The target is a type II toxin-antitoxin system RelE/ParE family toxin from unclassified Candidatus Micrarchaeota, possibly a single domain of it.

Target sequence: MYGIEFDSAWDRYFEKLAPDIQKRIWKKILRIKDGLPGRHLHYGIDYFVEEVGQYRVCYKSFEVKKVRRLYFVGDHKEYEKWMRGL

Starting nanobody, numbered sequentially along the chain: EVQLVESGGGLVQAGGFLRLSCELRGSTSSSYNMAWFRQAPGKEREFVAGMGSSPYYAEFVKGRFTISRDNAKSTVYLQMSSLKPEDTAIYFCARGIKGGGLTSPEDVQYWGRGTQVTVSS

All structures and binding outcomes here come from computation, and none has been measured.

## Round 1: Three swaps in CDR3

Together, I97Y, G101S and P105E are expected to hurt binding severely. In the starting design, which is the first template, the binder's Ile97 rests against the target's Phe14, Gln22, Lys23 and Trp26, while Gly101 and Pro105 make no lasting contact. The variant has no reliable binding pose, so the damage cannot be traced to any one swap.

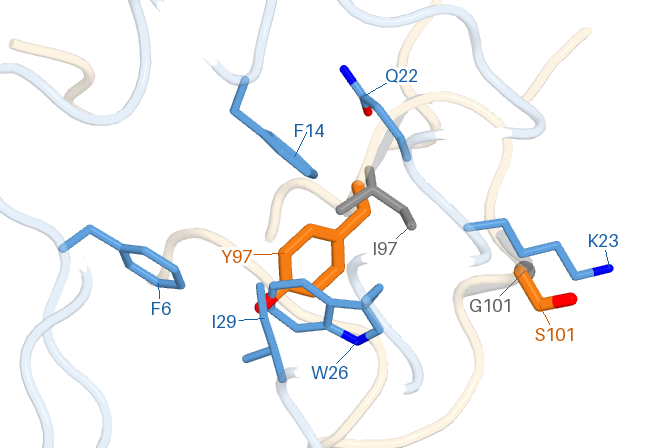
I97Y and G101S laid onto the template's pose, with the target's Phe14, Gln22, Lys23 and Trp26 in blue, old side chains in gray and new ones in orange. The close-ups each come from a single predicted structure, whose polar contacts are dashed; the text counts only contacts that most of the models share.

## Round 2: Positions 32 and 97

Pairing Y32F with I97Y is expected to hurt badly. The binder's Tyr32, in CDR1, lies against the target's Glu15, and phenylalanine keeps its ring but drops the hydroxyl. No dependable pose emerges, and with I97Y also present, little can be concluded about that hydroxyl.

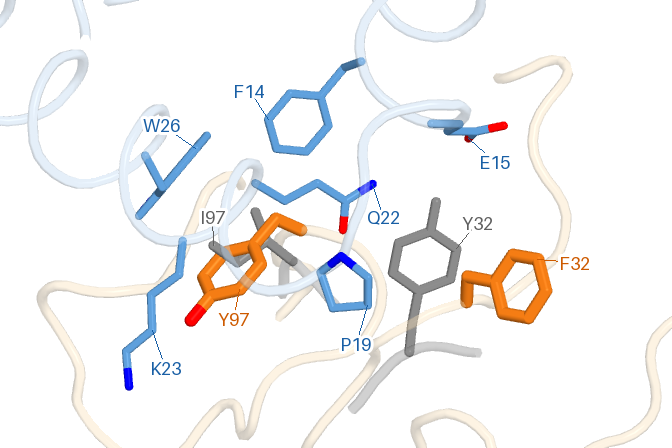
Y32F and I97Y with the target's Phe14, Glu15, Gln22 and Trp26.

## Round 3: Proline at 98

K98P alone is expected to hurt a great deal. The binder's Lys98, in CDR3, hydrogen bonds to the backbone of the target's Glu15, leans on Pro19 and Gln22, and bonds to Gln22 through its own backbone. Proline has neither a side-chain amine nor a backbone NH, and it restricts the loop's shape. Any of these could explain why the variant finds no settled pose.

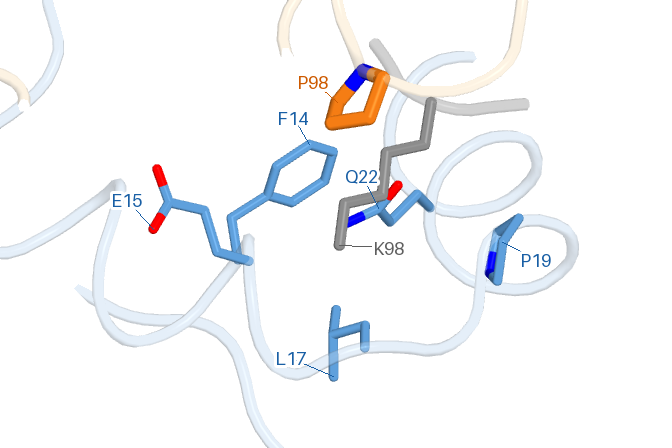
K98P with the target's Glu15, Pro19 and Gln22.

## Round 4: Positions 97 and 98

With I97T and K98W, the change is again expected to hurt heavily. Threonine offers less nonpolar surface to the target's Phe14 and Trp26, and tryptophan puts a rigid ring where a flexible lysine reaches the Glu15 backbone. Either could be responsible, and the pose is too uncertain to separate them.

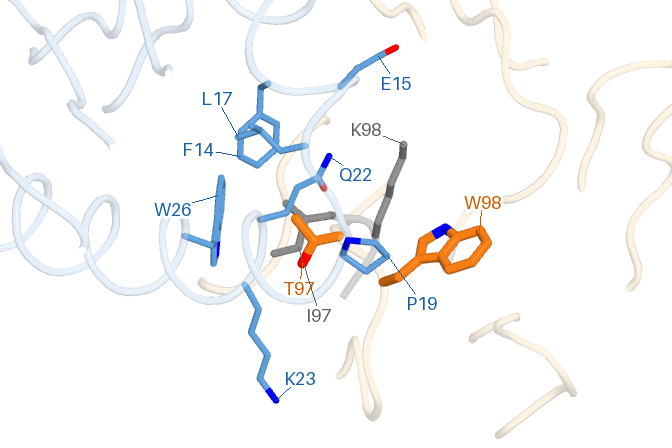
I97T and K98W laid onto the template's pose, near the target's Phe14, Glu15, Gln22 and Trp26.

## Round 5: Tyrosine at 97

By itself, I97Y is expected to hurt sharply, and it yields no trustworthy pose. A ring might seem a natural partner for the target's Phe14 and Trp26, but this template apparently does not accommodate it in place of isoleucine. This swap could be enough to account for rounds 1 and 2.

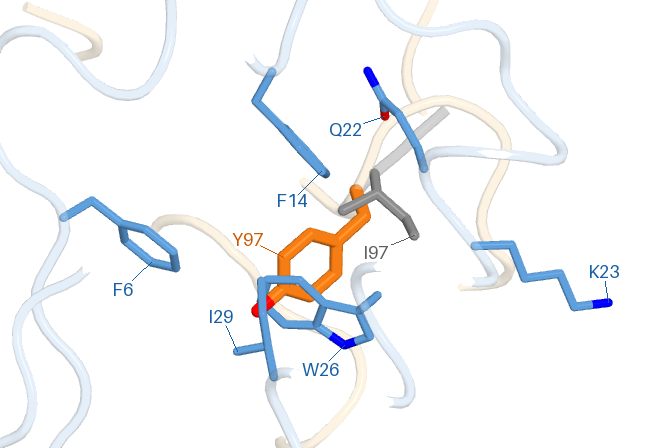
I97Y laid onto the template's pose, among the target's Phe14, Gln22, Lys23 and Trp26.

## Round 6: Histidine at 32

The single swap Y32H is expected to hurt greatly. Histidine is smaller and more polar than tyrosine, and although it could in principle bond to the target's Glu15, no convincing pose results. This suggests that the position depends on a broad ring surface more than on a polar partner for the acid.

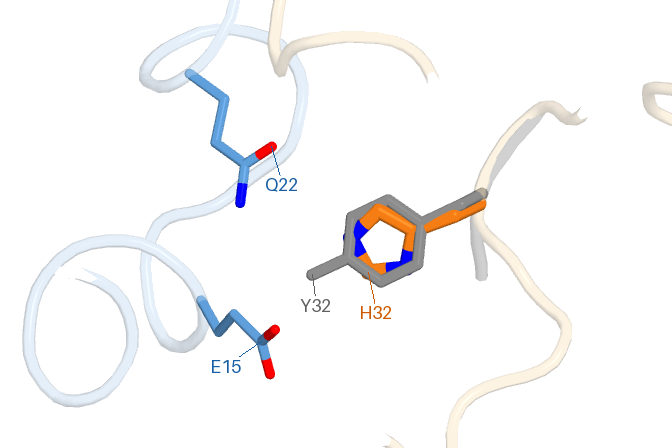
Y32H laid onto the template's pose, beside the target's Glu15 and Gln22.

## Round 7: Basic residues in CDR3

R95K, G99K and Y110R in combination are expected to hurt substantially. In the template, Arg95 forms a salt bridge with the target's Glu15, and Gly99 only grazes Pro19 and Lys23. The binder's Tyr110 sits against the target's Phe6 and Asp11 and hydrogen bonds to the latter.

The variant cannot be placed with confidence. Its lysine at 95 keeps the charge but has less reach, the one at 99 may be repelled by the target's Lys23, and arginine at 110 gives up the aromatic ring. Their separate effects are unknown.

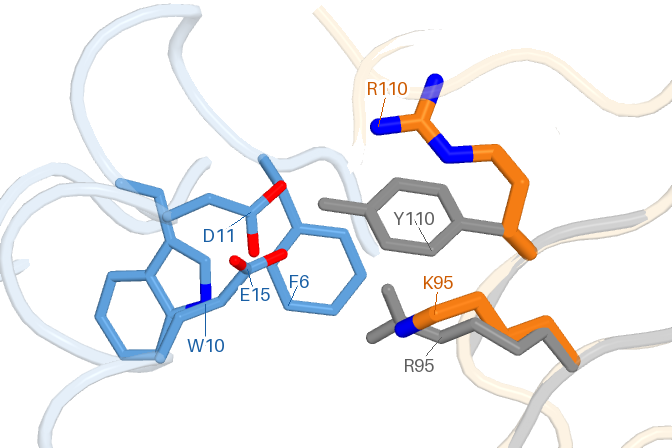
R95K and Y110R laid onto the template's pose, near the target's Phe6, Asp11 and Glu15.

## Round 8: Positions 97, 105 and 109

The set I97Y, P105E and Q109M is expected to help greatly, and it becomes the template. The binder's Tyr97 meets the same target residues as isoleucine did, while Glu105, like the proline before it, has no steady partner. Met109 takes over glutamine's contacts with the target's Phe6, Phe14 and Trp26, replacing a polar amide with a flexible, nonpolar side chain that suits those rings.

Other parts of the binder also engage. Val2 in the framework now touches the target's Asp11, and in CDR1 Thr28 hydrogen bonds to Glu15 while Ser29 rests against it. The binder's Arg95 now pairs with Asp11 instead of Glu15. Since I97Y hurts alone, its effect evidently depends on its company. Met109, which shares Phe14 and Trp26 with it, is the likeliest enabler, though this round does not isolate it.

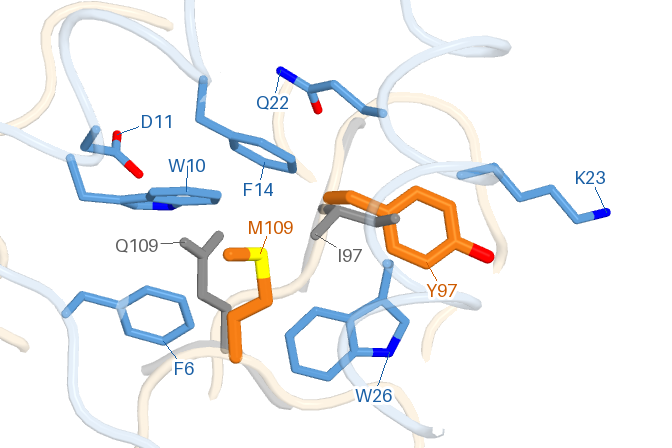
I97Y and Q109M with the target's Phe6, Phe14, Gln22, Lys23 and Trp26.

## Round 9: Positions 27, 95 and 97

Against the new template, S27D, R95M and Y97R are expected to hurt severely. No reliable pose remains, and each swap has a plausible electrostatic cost. Aspartate at 27 brings negative charge near the target's Asp11 and Glu15, which serine only brushes. Methionine at 95 cannot keep the salt bridge to Asp11, and arginine at 97 places positive charge by the target's Lys23.

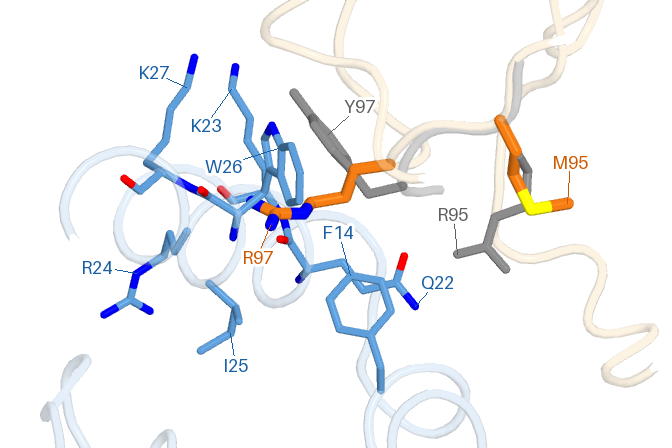
R95M and Y97R laid onto the template's pose, with the target's Phe14, Gln22, Lys23 and Trp26.

## Round 10: Two swaps in CDR1

S27T with Y32G is expected to hurt badly, leaving the pose unresolved. Threonine adds just a methyl group at the edge of the interface, whereas glycine removes the whole side chain that lies against the target's Glu15. In light of round 6, the missing ring is the more probable cause.

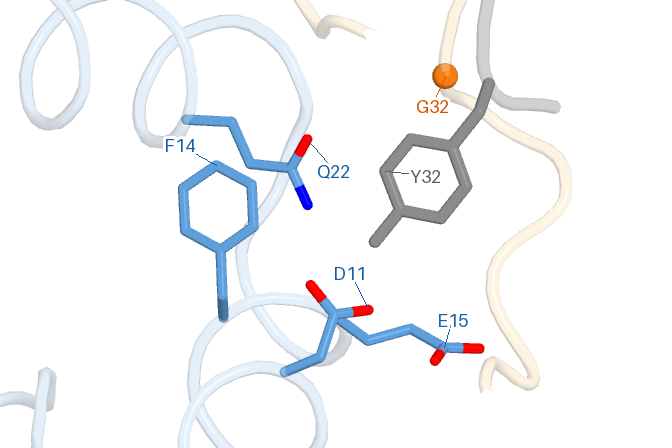
Y32G laid onto the template's pose, near the target's Asp11, Phe14 and Glu15.

## Round 11: Serine at 101

On its own, G101S is expected to help, and it is carried forward. Neither glycine nor serine at this CDR3 position holds a contact with the target, so direct contacts do not explain the gain. Serine may narrow the range of shapes the loop adopts.

This new template differs from the round 1 variant only by Q109M. In this background, then, methionine at 109 separates an unplaceable design from one predicted to bind much better.

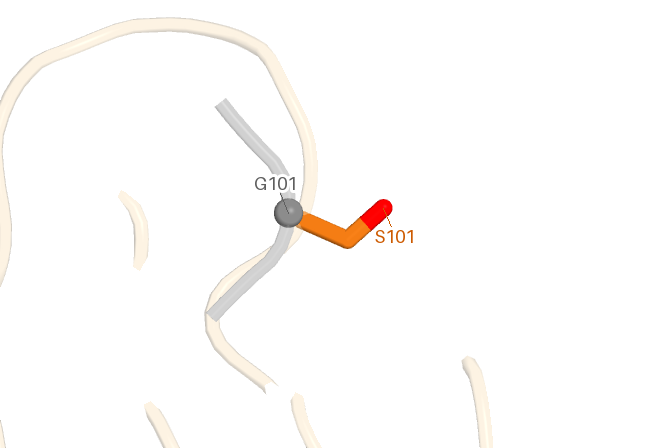
G101S, with no target residue close enough to be drawn.

## Round 12: Positions 27 and 110

Combining S27A and Y110W is expected to hurt markedly. In the current template, Ser27 hydrogen bonds to the target's Glu15; alanine loses that bond and only skims Asp11. Tryptophan at 110 still meets the target's Phe6 but loses tyrosine's contact and hydrogen bond with Asp11. The binder's Thr28 also loses its backbone bond to Glu15, and its Asp107 loses a bond to Trp26. Both swaps remove a hydroxyl from beside a target acid, which probably matters, but their shares cannot be separated.

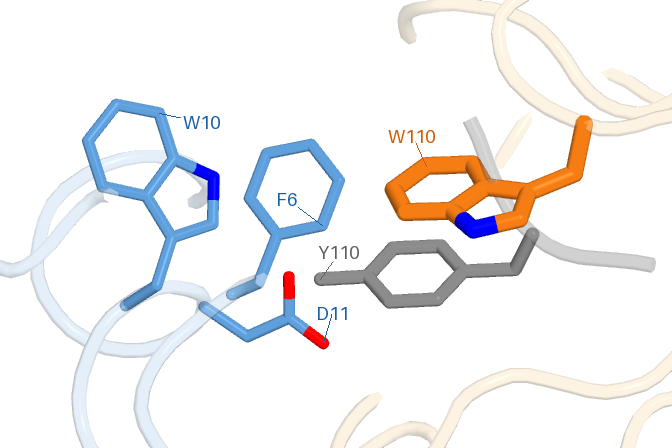
Y110W with the target's Phe6, Trp10 and Asp11.

## Round 13: Leucine at 32 and 98

Y32L and K98L together are expected to hurt a great deal. Leucine cannot reproduce the flat ring against the target's Glu15, nor offer lysine's amine to that residue's backbone. With no credible pose to inspect, either loss could be the cause, and earlier rounds show that both positions are sensitive.

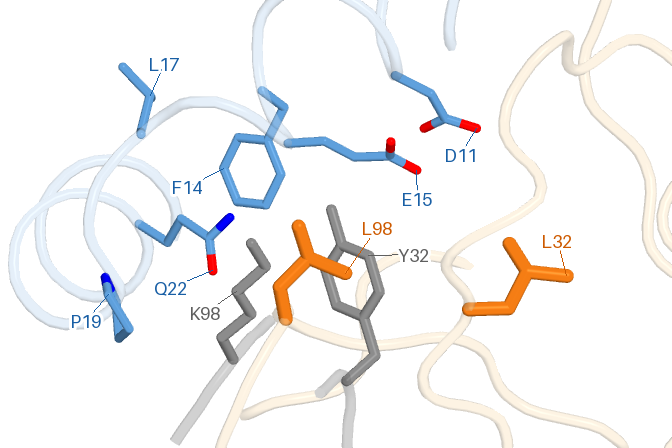
Y32L and K98L with the target's Phe14, Glu15, Pro19 and Gln22.

## Round 14: Positions 95, 107 and 108

The trio R95T, D107N and V108F is expected to hurt heavily. Threonine gives up the salt bridge to the target's Asp11. Asparagine may be a weaker hydrogen-bond acceptor for the target's Trp26 than aspartate, and phenylalanine adds bulk where valine only just reaches that ring. The pose is again uncertain, as it is for every variant that replaces Arg95, though always alongside other swaps.

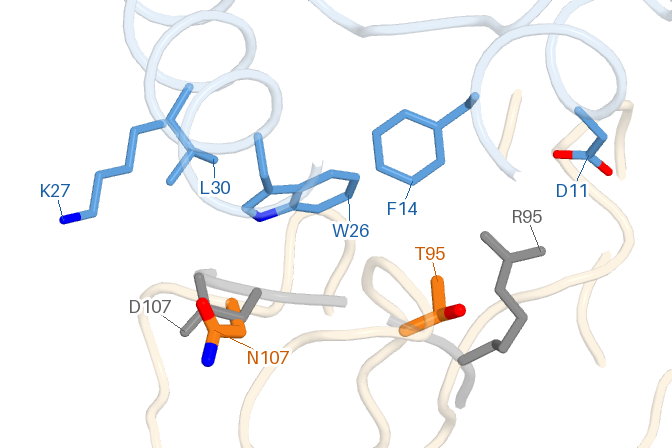
R95T and D107N with the target's Asp11, Phe14 and Trp26.

## Round 15: Aspartate at 26

G26D is expected to make little difference, and the template stays as it is. This CDR1 position has no steady target contact before or after the swap. The binder's Thr28 loses its backbone bond to the target's Glu15 at no clear cost, which suggests that the same loss is not the main problem in round 12.

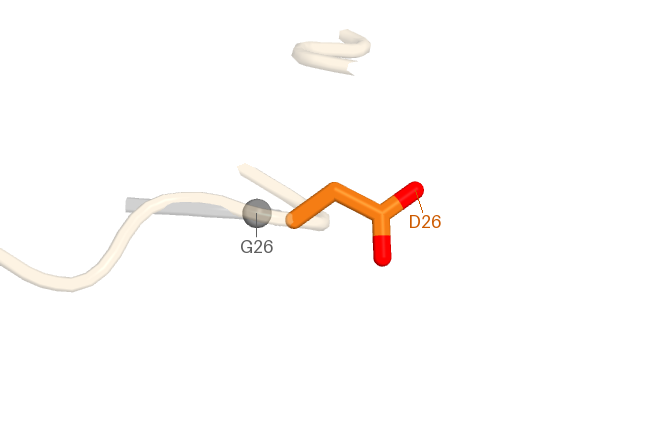
G26D, with no target residue near enough to appear.

## Round 16: Positions 31 and 32

S31N with Y32F is expected to help, and both swaps are kept. The binder's Asn31, like serine, makes no lasting contact. Phe32 stays against the target's Glu15 and now also meets Phe14, so shedding the hydroxyl may let the ring settle against the aromatic surface. That makes Y32F the likelier contributor, although an indirect effect of Asn31 cannot be excluded.

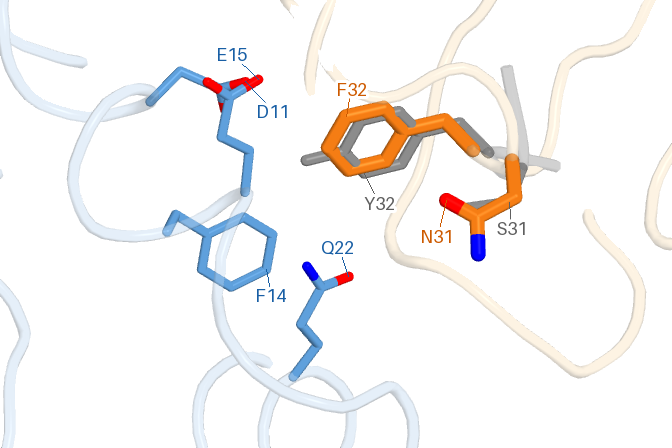
S31N and Y32F with the target's Asp11, Phe14, Glu15 and Gln22.

## The resulting design

The round 16 design is the best overall, with a confidently modelled interface and far better predicted binding than the start. It carries S31N, Y32F, I97Y, G101S, P105E and Q109M.

Final sequence: EVQLVESGGGLVQAGGFLRLSCELRGSTSSNFNMAWFRQAPGKEREFVAGMGSSPYYAEFVKGRFTISRDNAKSTVYLQMSSLKPEDTAIYFCARGYKGGSLTSEEDVMYWGRGTQVTVSS

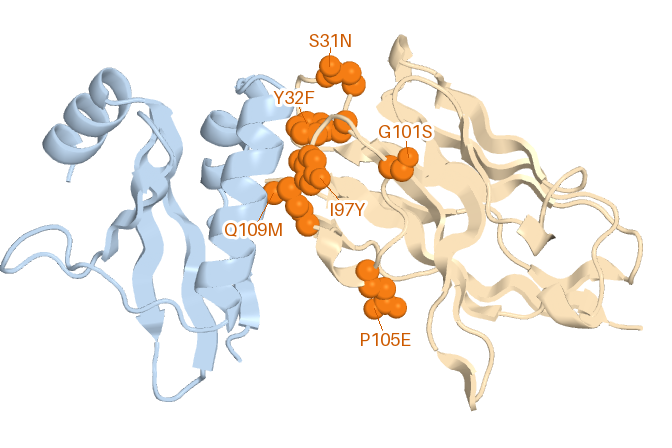
The whole final complex, with the target in pale blue, the binder in pale orange and side chains that differ from the start as orange spheres.

## What this target wants

The predictions favor nonpolar and aromatic cover for the target's Phe6, on a strand, and its helical Phe14 and Trp26. The binder supplies this through Met109, Tyr97, Phe32 and Tyr110. Tyrosine at 97 is favored only in designs that also have methionine at 109, and position 32 does best with a six-membered aromatic ring.

Around that patch, the predictions favor specific polar partners. The target's Asp11 takes a salt bridge from Arg95 and a hydrogen bond from Tyr110. Its Glu15 takes hydrogen bonds from the binder's Ser27, Thr28 and Ser29, and its Trp26 takes one from Asp107. The binder's long, flexible Lys98 ties the Glu15 backbone to Pro19 and Gln22. Away from the contacts, serine is preferred to glycine at 101.

The clearest things to avoid are proline at 98, histidine at 32, and tyrosine at 97 while glutamine remains at 109. Replacing Arg95 or Tyr110, removing the hydroxyl at 27 and putting a charge at 97 also look unfavorable, though that evidence comes only from combined swaps.